# Substitutions in a nanobody against a Rieske 2Fe-2S domain-containing protein

The target was a Rieske 2Fe-2S domain-containing protein from a Deltaproteobacteria bacterium.

Target sequence: MSVETPQQDPNPARQGSPRRSWLWKVGVYGLGAAFVQAVWSTFRFARATVSYGPPKKFNLGPLERFAPGLTTFVEGAGVFVKRDEQGVRAMSAVCTHLGCTVRSEGSGFVCPCHGSRYDEEGHVVSGPAPDPLAFYELKQDGKRHLVVDLARPVDPKTRLRGT

Starting nanobody, numbered sequentially along the chain: QVQLQESGGGLVQPGGSLRLSCIASGRTLSLYRMGWFRQVPGKERTFVSGISWKDDKTYYVNSVKGRFTISRDRAKNTVYLQMNSLKPEDTAVYYCAAPQSRFEDFYWGQGTQVTVSS

Predicted complex (target, then binder):
């Protein structure tokens, strides 16, 4: 009397427990999703940090805002706009000693913080300031507005020739 | 310190004329220049014309050259802007302005409306 043992499914590992196989897939996809989320969050954070850097370009408005033969302080950009027959220049209003804003005085400038004095071309005349006031690149945009670039210092003789 | 009072604005037809006046009072011996700016609502104030107090050198924006004439009466501390051949694009509030020096530390008037419309 031979009783054949019922043949079990010959590949339990091949079929696997549906619950165990499903859990393994959920675990792998869950770890993958968490990794992608972490990479995405890190990338998004790095981009946001770069976006919060100080602005370097300022729109100063149309050329006609500036009276010919006068020097105009633009507070938002921290520059003096000098317009004359040779063209337009942008000079820093930031004292080279400790970064206070200079004021006009006579034909030149004075820093109210420690009394540094500058001539009309931004050269140091007296006081603790170590360097002359910088000049910055000016360009006109497509609307013919002046744009100053505080990241691009230029030679003090440089002029933007406006029409 | 210095007070500026404008007059002479109004409504005119295209091709018409107006004369703006600005009287300076107070500490007028320190004046460097007097002149005019104009402003259209929603836009920045823009330069129109100026006259140097010392040597009577005149300045004009290109769009008004040949049409506008700035002058002064030293005895009355008054500056005039004769506006001829007015165009609709000249419609604005006109402000008298006086810087204390070569810097734009302006004294301002109250403004006078100029409207050019048919």
């Amino acid at each position: 009397m031979s009783v054949e043992t019922p043949q079990q499914d010959p590949n339990p590992a091949r079929q696997g427990s549906p619950r165990r196989s499903w859990l393994w897939k959920v675990g792998v996809y869950g770890l993958g999703a968490a990794f992608v989320q972490a990479v995405w969050s890190t990338f998004r954070f790095a981009r946001a940090t770069v976006s919060y850097g100080p602005p370097k370009k300022f729109n100063l408005g149309p050329l006609e805002r500036f009276a010919p033969g006068l020097t105009t302080f633009v507070e938002g950009a921290g520059v003096f706009v000098k317009r004359d027959e040779q063209g337009v220049r942008a000079m820093s209003a930031v004292c080279t000693h400790l970064g206070c804003t200079v004021r006009s005085e006579g034909s030149g400038f004075v820093c109210p913080c420690h009394g540094s004095r500058y001539d009309e071309e931004g050269h140091v005349v007296s006081g603790p300031a170590p360097d002359p006031l910088a000049f910055y690149e000016l360009k006109q945009d497509g609307k013919r507005h002046l744009v100053v670039d505080l990241a691009r210092p230029v030679d003090p003789k440089t002029r933007l020739r406006g029409t | 310190q210095v007070q500026l009072q404008e007059s002479g604005g109004g409504l005119v037809q295209p091709g018409g004329s107006l004369r703006l006046s600005c009287i300076a009072s107070g500490r007028t011996l320190s004046l460097y220049r007097m002149g005019w700016f104009r402003q259209v609502p929603g836009k920045e104030r823009t330069f129109v014309s100026g006259i140097s107090w010392k040597d009577d050198k005149t300045y004009y924006v290109n769009s008004v050259k040949g049409r506008f004439t700035i002058s002064r009466d030293r005895a009355k501390n008054t500056v005039y802007l004769q506006m001829n051949s007015l165009k609709p694009e000249d419609t604005a509030v006109y402000y008298c302005a006086a810087p204390q020096s070569r810097f734009e530390d302006f004294y301002w008037g109250q403004g006078t409306q100029v409207t050019v419309s048919s």

All structures and binding outcomes described here were computed rather than measured.

## 1. F103W

When F103W was introduced into the starting design, predicted binding was weakened. In the binder's CDR3, F103 had rested against target residues T71, S104, S107 and F109. With tryptophan there, the binder could not be placed reliably, which suggests that the site had too little room for a double ring. F103 was kept.

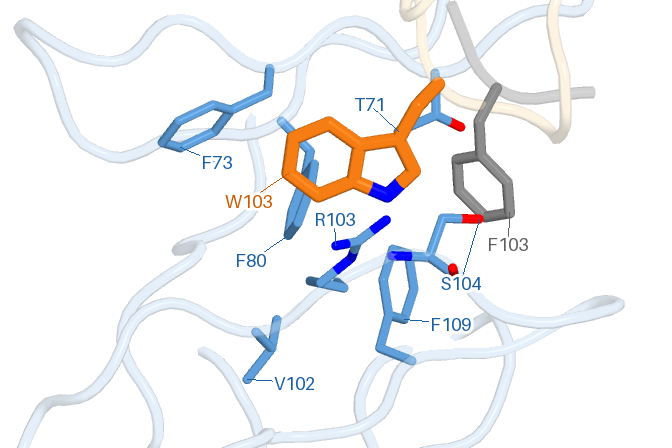
F103W beside target T71, F80, S104 and F109, with the old side chain in gray, the new one in orange and target residues in blue. Here and below, any dashes link polar atoms that lie close in one sampled model; the text follows the consensus of the predictions, so the two can differ.

## 2. R102P

Carrying R102P, the binder was predicted to attach more firmly. This CDR3 position gave up a salt bridge to target E120 but kept its backbone hydrogen bond with target T71, and binder F103 gained contact with target F80. Proline restricts the backbone and may have held the loop in a shape that suited the target strand. This variant became the parent.

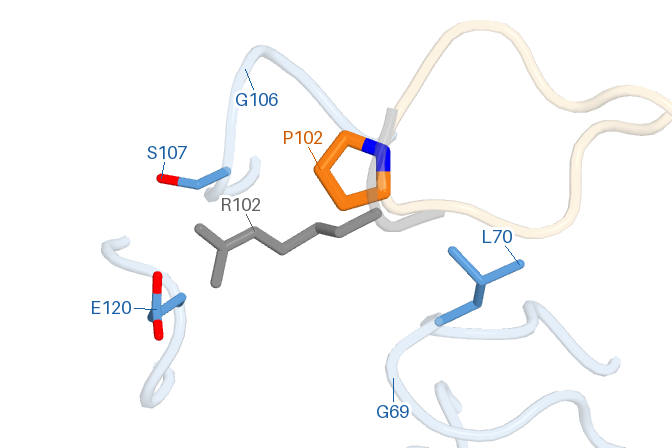
R102P with target G69, L70, G106, S107 and E120.

## 3. R33Y

With R33Y, modelled target engagement was comparable to the parent's. Arginine and tyrosine at this CDR1 position both hydrogen-bonded to the backbone of target P68 and lay against target L70. The positive charge therefore seemed dispensable as long as a hydrogen-bond donor could reach that backbone. The parent was unchanged.

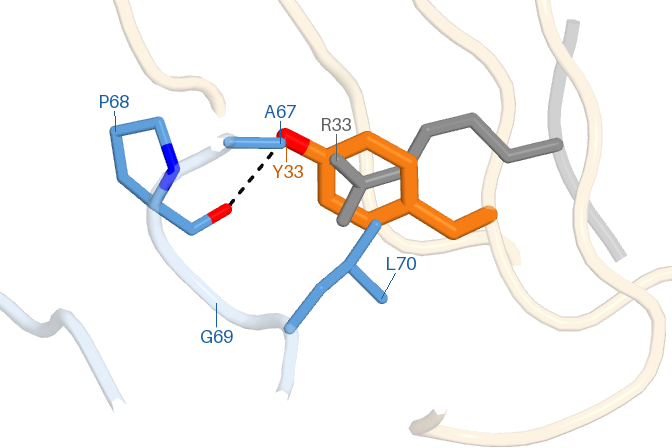
R33Y next to target A67, P68, G69 and L70.

## 4. E104Y

E104Y worsened predicted binding by a large margin. In CDR3, E104 had hydrogen-bonded to target T72 and the backbone of A67, paired backbone to backbone with T71, and touched A67, L70 and T72. No dependable complex emerged for the variant. A bulky ring probably could not fit this closely surrounded polar site, and the substitution was dropped.

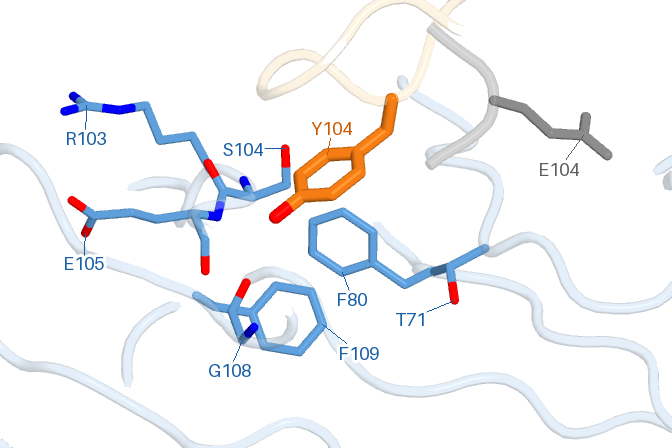
E104Y, overlaid on the parent's pose, with target T71, F80, S104 and F109.

## 5. F106Y

With F106Y, computed binding stayed put. Either ring at this CDR3 position leaned on target L70, and the added hydroxyl found no new partner on the target. The parent retained F106.

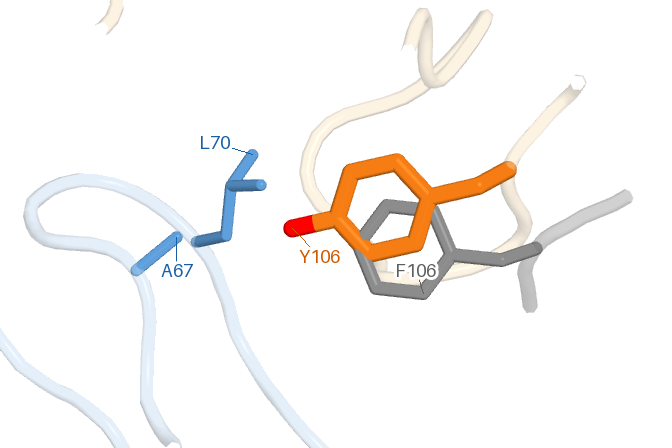
F106Y alongside target A67 and L70.

## 6. S52R

When S52R was introduced into the parent, predicted binding improved. Neither serine nor arginine at this CDR2 position made a lasting contact with the target. Elsewhere, binder framework residue E44 regained a salt bridge to target R65 that had been present in the starting design. Any benefit was presumably indirect, since the contacts did not show how the arginine acted. S52R was carried forward.

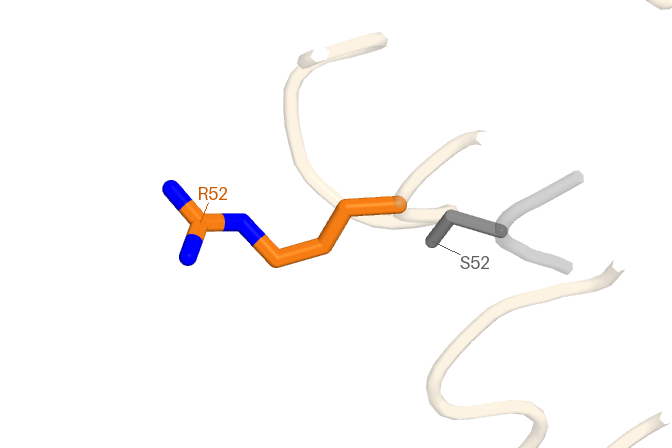
S52R, with no target residue near enough to be drawn.

## 7. Y59V+P102L

Carrying Y59V+P102L, the binder was expected to attach far less firmly. In the parent, Y59 of CDR2 had covered target P68 and G69, while binder P102 made the backbone hydrogen bond with target T71. The variant had no trustworthy bound arrangement. Losing the aromatic surface or loosening CDR3 could each have hurt, and this step alone could not separate them. Neither substitution was kept.

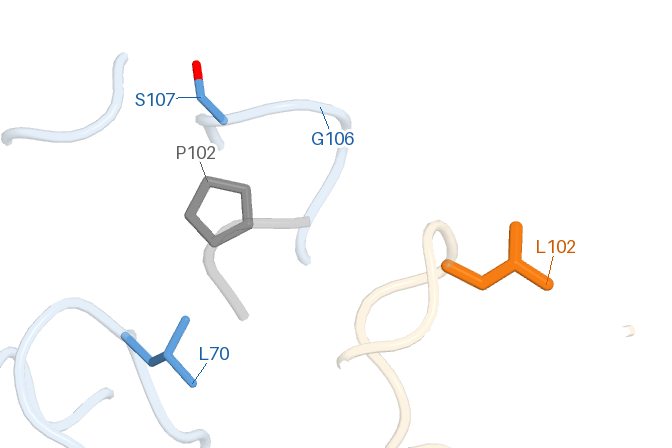
P102L from Y59V+P102L, overlaid on the parent's pose, with target L70, G106 and S107.

## 8. P102L

The effect of P102L alone was to reduce modelled target engagement. Leucine preserved the backbone hydrogen bond with target T71 and added contact with target S107. Proline had now outperformed both arginine and leucine, consistent with loop shape mattering more than side-chain reach. The loss was smaller than in step 7, implying that Y59V had added to the damage there. P102 stayed.

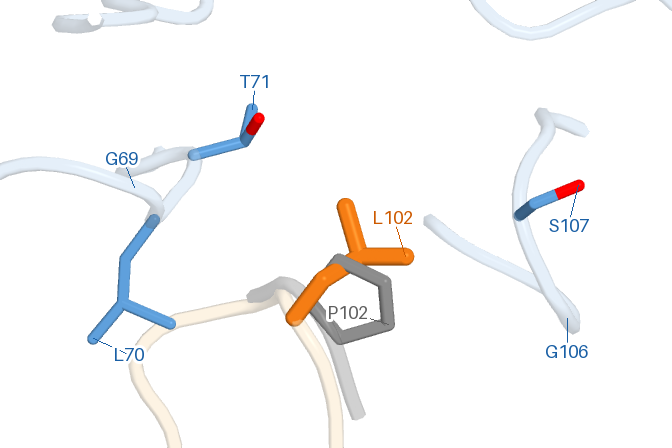
P102L near target G69, L70, T71, G106 and S107.

## 9. Y59L+F106M

The pair Y59L+F106M made predicted binding much worse. It removed the binder rings that had lain over target P68 and G69 (from position 59) and target L70 (from position 106), and the binder's placement became uncertain. Aliphatic side chains may have been poor replacements for those flat surfaces, although the loss could not be assigned to either substitution. Both were discarded.

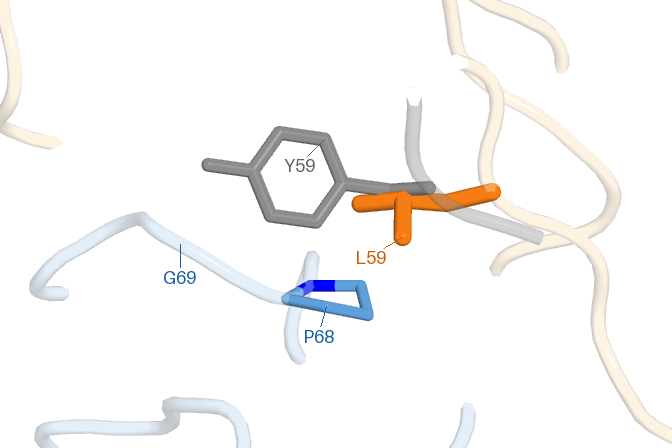
Y59L from Y59L+F106M, with target P68 and G69.

## 10. R33L

With R33L, computed binding went down. Arginine had hydrogen-bonded to the backbone of target P68 and contacted target L70, whereas leucine only grazed P68. Binder Y32 gained a hydrogen bond to the backbone of target G69, but binder E104 lost its own to target A67. Given the neutral result for tyrosine, position 33 appeared to need a long side chain with a donor. The parent was retained.

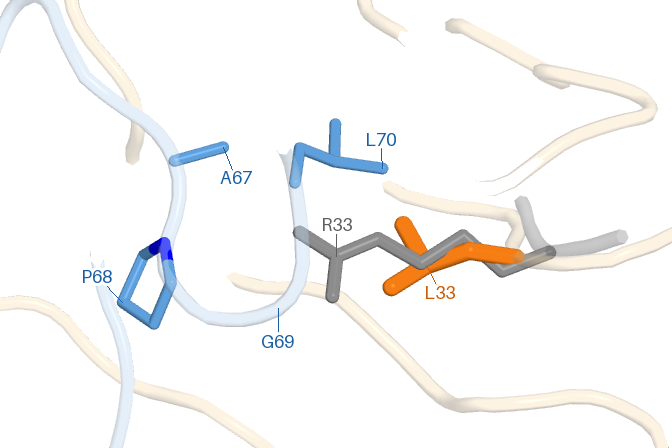
R33L beside target A67, P68, G69 and L70.

## 11. R33H+Y59F

When R33H+Y59F was introduced, predicted binding was greatly weakened. Binder R33 and Y59 had both met the target around P68, and the variant gave no reliable complex. Histidine may have been too short to reach the target backbone, or the tyrosine hydroxyl may have mattered in a way the contacts did not reveal. Neither substitution was tested alone, and neither was kept.

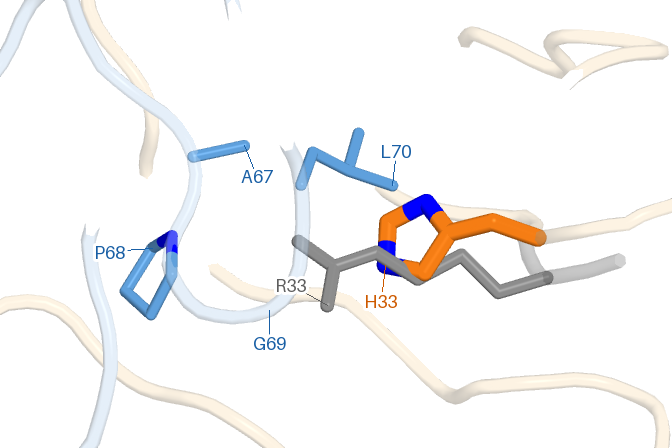
R33H from R33H+Y59F, with target A67, P68, G69 and L70.

## 12. K57N+E104T

Carrying K57N+E104T, the binder was predicted to hold the target less firmly. In CDR2, K57 had formed a salt bridge with target E85, while asparagine made no persistent contact. Binder T104 kept the contacts with target L70, T71 and T72 but lacked the hydrogen bond to the A67 backbone, plausibly because threonine is shorter. Either loss could have accounted for the result, and the pair was dropped.

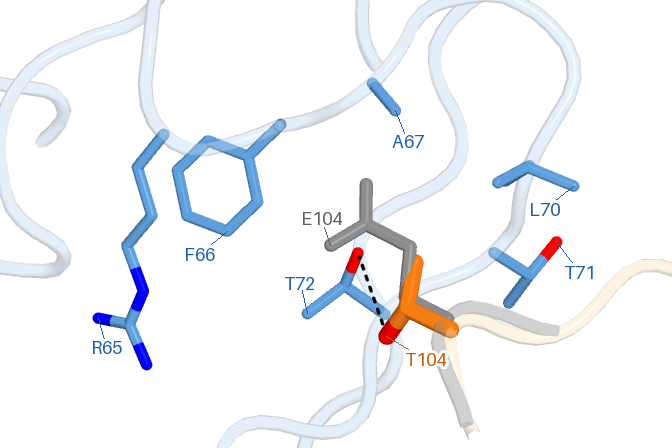
E104T from K57N+E104T, with target R65, F66, A67, L70, T71 and T72.

## 13. Y59K+F106L

With Y59K+F106L, modelled target engagement fell far below the parent's. Binder Y59 had sat against target P68 and G69, and binder F106 against target L70, but the variant could not be positioned with any certainty. Lysine is charged and flexible, so it probably suited the proline surface poorly. As in step 9, both rings went at once and their shares stayed unresolved. The parent stood.

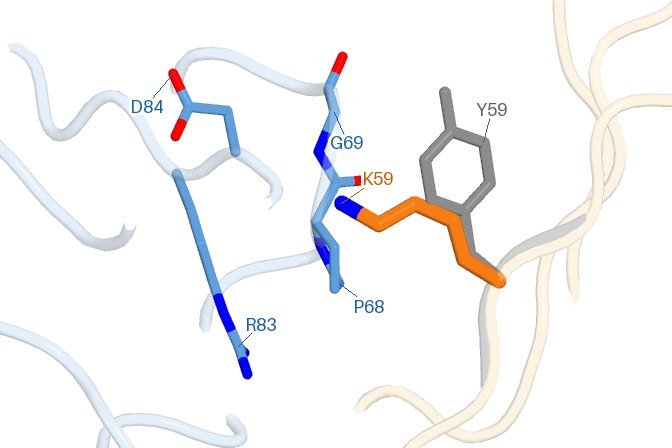
Y59K from Y59K+F106L, overlaid on the parent's pose, with target P68, G69, R83 and D84.

## 14. F106W

F106W sharply worsened predicted binding. Tryptophan kept the contact with target L70 and also reached target A67, while binder E44 lost its salt bridge to target R65. These changes did not readily explain so large a drop. Because tyrosine had been tolerated, one inference is that the wider indole strained the surrounding fit. F106 was kept.

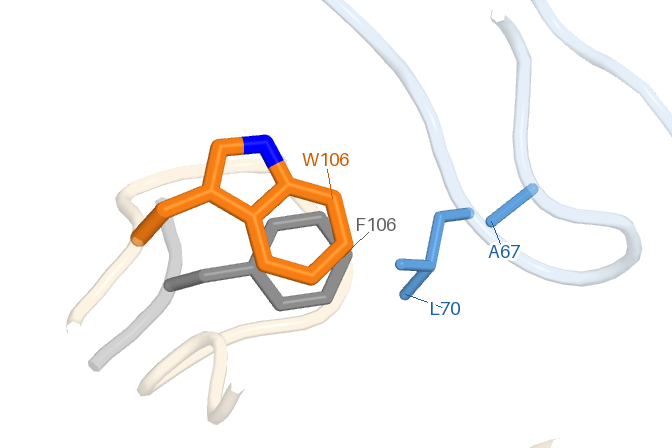
F106W with target A67 and L70.

## 15. R33Y+E104Q

With R33Y+E104Q, computed binding went up. Binder Y33 reproduced arginine's contacts with target P68 and L70. Binder Q104 kept all of glutamate's contacts and added a hydrogen bond to the backbone of target R65. The gain came even though binder E44 lost its salt bridge to target R65 and binder F106 lost touch with target L70.

Glutamine has glutamate's reach, but its amide can donate hydrogen bonds to backbone carbonyls. That offers a plausible explanation, since R33Y had been neutral on an earlier parent. However, E104Q was never tested alone, so the two may have acted together. Both were carried forward.

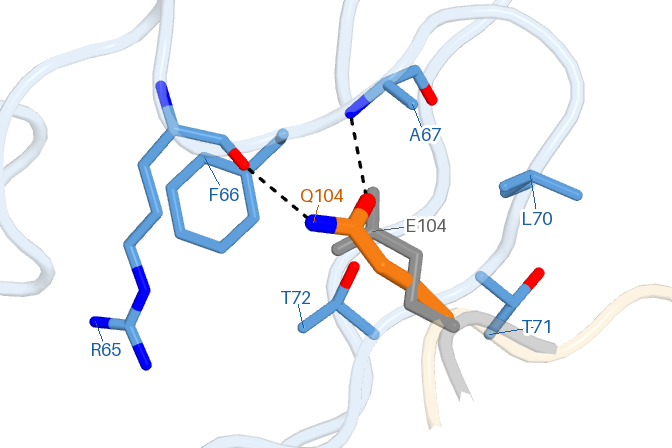
E104Q from R33Y+E104Q, with target R65, F66, A67, L70, T71 and T72.

## 16. P99A

When P99A was introduced into the parent, predicted binding improved. In CDR3, P99 had pressed against target L70, which alanine only brushed. Meanwhile, binder Y33 and Q104 gained contact with target A67, and binder E44 with target P62. The smaller, less constrained residue may have let other parts of the binder settle closer. P99A was kept.

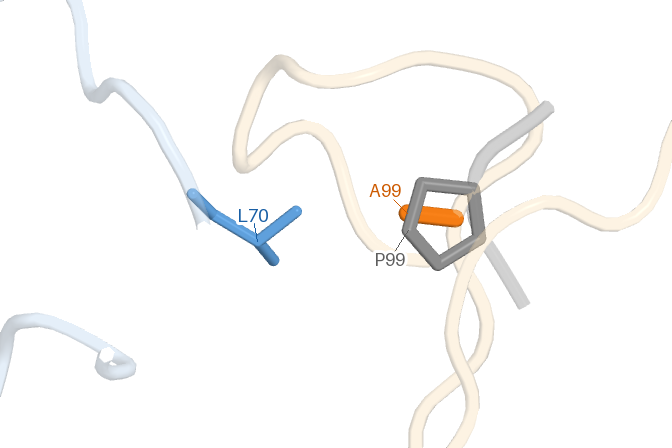
P99A next to target L70.

## The final design and what the predictions favored

The best design overall carried R33Y+S52R+P99A+R102P+E104Q. It was predicted to bind far better than the starting nanobody, and its interface was modelled with confidence.

Final sequence: QVQLQESGGGLVQPGGSLRLSCIASGRTLSLYYMGWFRQVPGKERTFVSGIRWKDDKTYYVNSVKGRFTISRDRAKNTVYLQMNSLKPEDTAVYYCAAAQSPFQDFYWGQGTQVTVSS

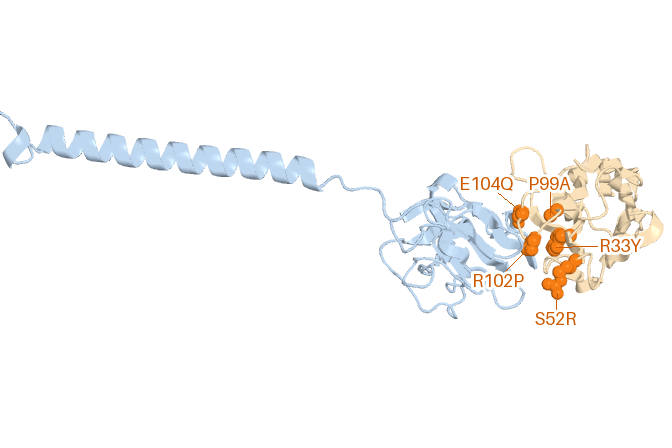
The whole final complex, with the target in pale blue, the binder in pale orange and the side chains that differ from the start as orange spheres.

The predictions favored a binder that gripped the target from E64 to T72 through hydrogen bonds to its backbone and nonpolar contact with A67, P68 and L70. CDR3 carried much of this interface. It fared best with proline at 102, paired with the backbone of target T71, and phenylalanine at 103, against target T71, F80 and F109. The best design also had glutamine at 104, reaching the backbone of target R65 and A67, and a small alanine at 99. Phenylalanine and tyrosine served about equally at 106.

Outside CDR3, the predictions favored a long hydrogen-bond donor at 33, either tyrosine or arginine, and arginine at 52 for reasons that remained unclear. They also supported keeping binder Y59 over target P68 and G69, and binder K57 opposite target E85, although both were only changed in pairs. Binder Y32, F37, T46 and F47 contacted the target but were never varied.

The predictions disfavored extra bulk in CDR3, namely tryptophan at 103 or 106 and tyrosine at 104, as well as leucine at 33 or 102 and every pair that replaced Y59. Salt bridges to target E120 and R65 could be given up, which suggests that close fit and backbone hydrogen bonding mattered more than those charge pairs.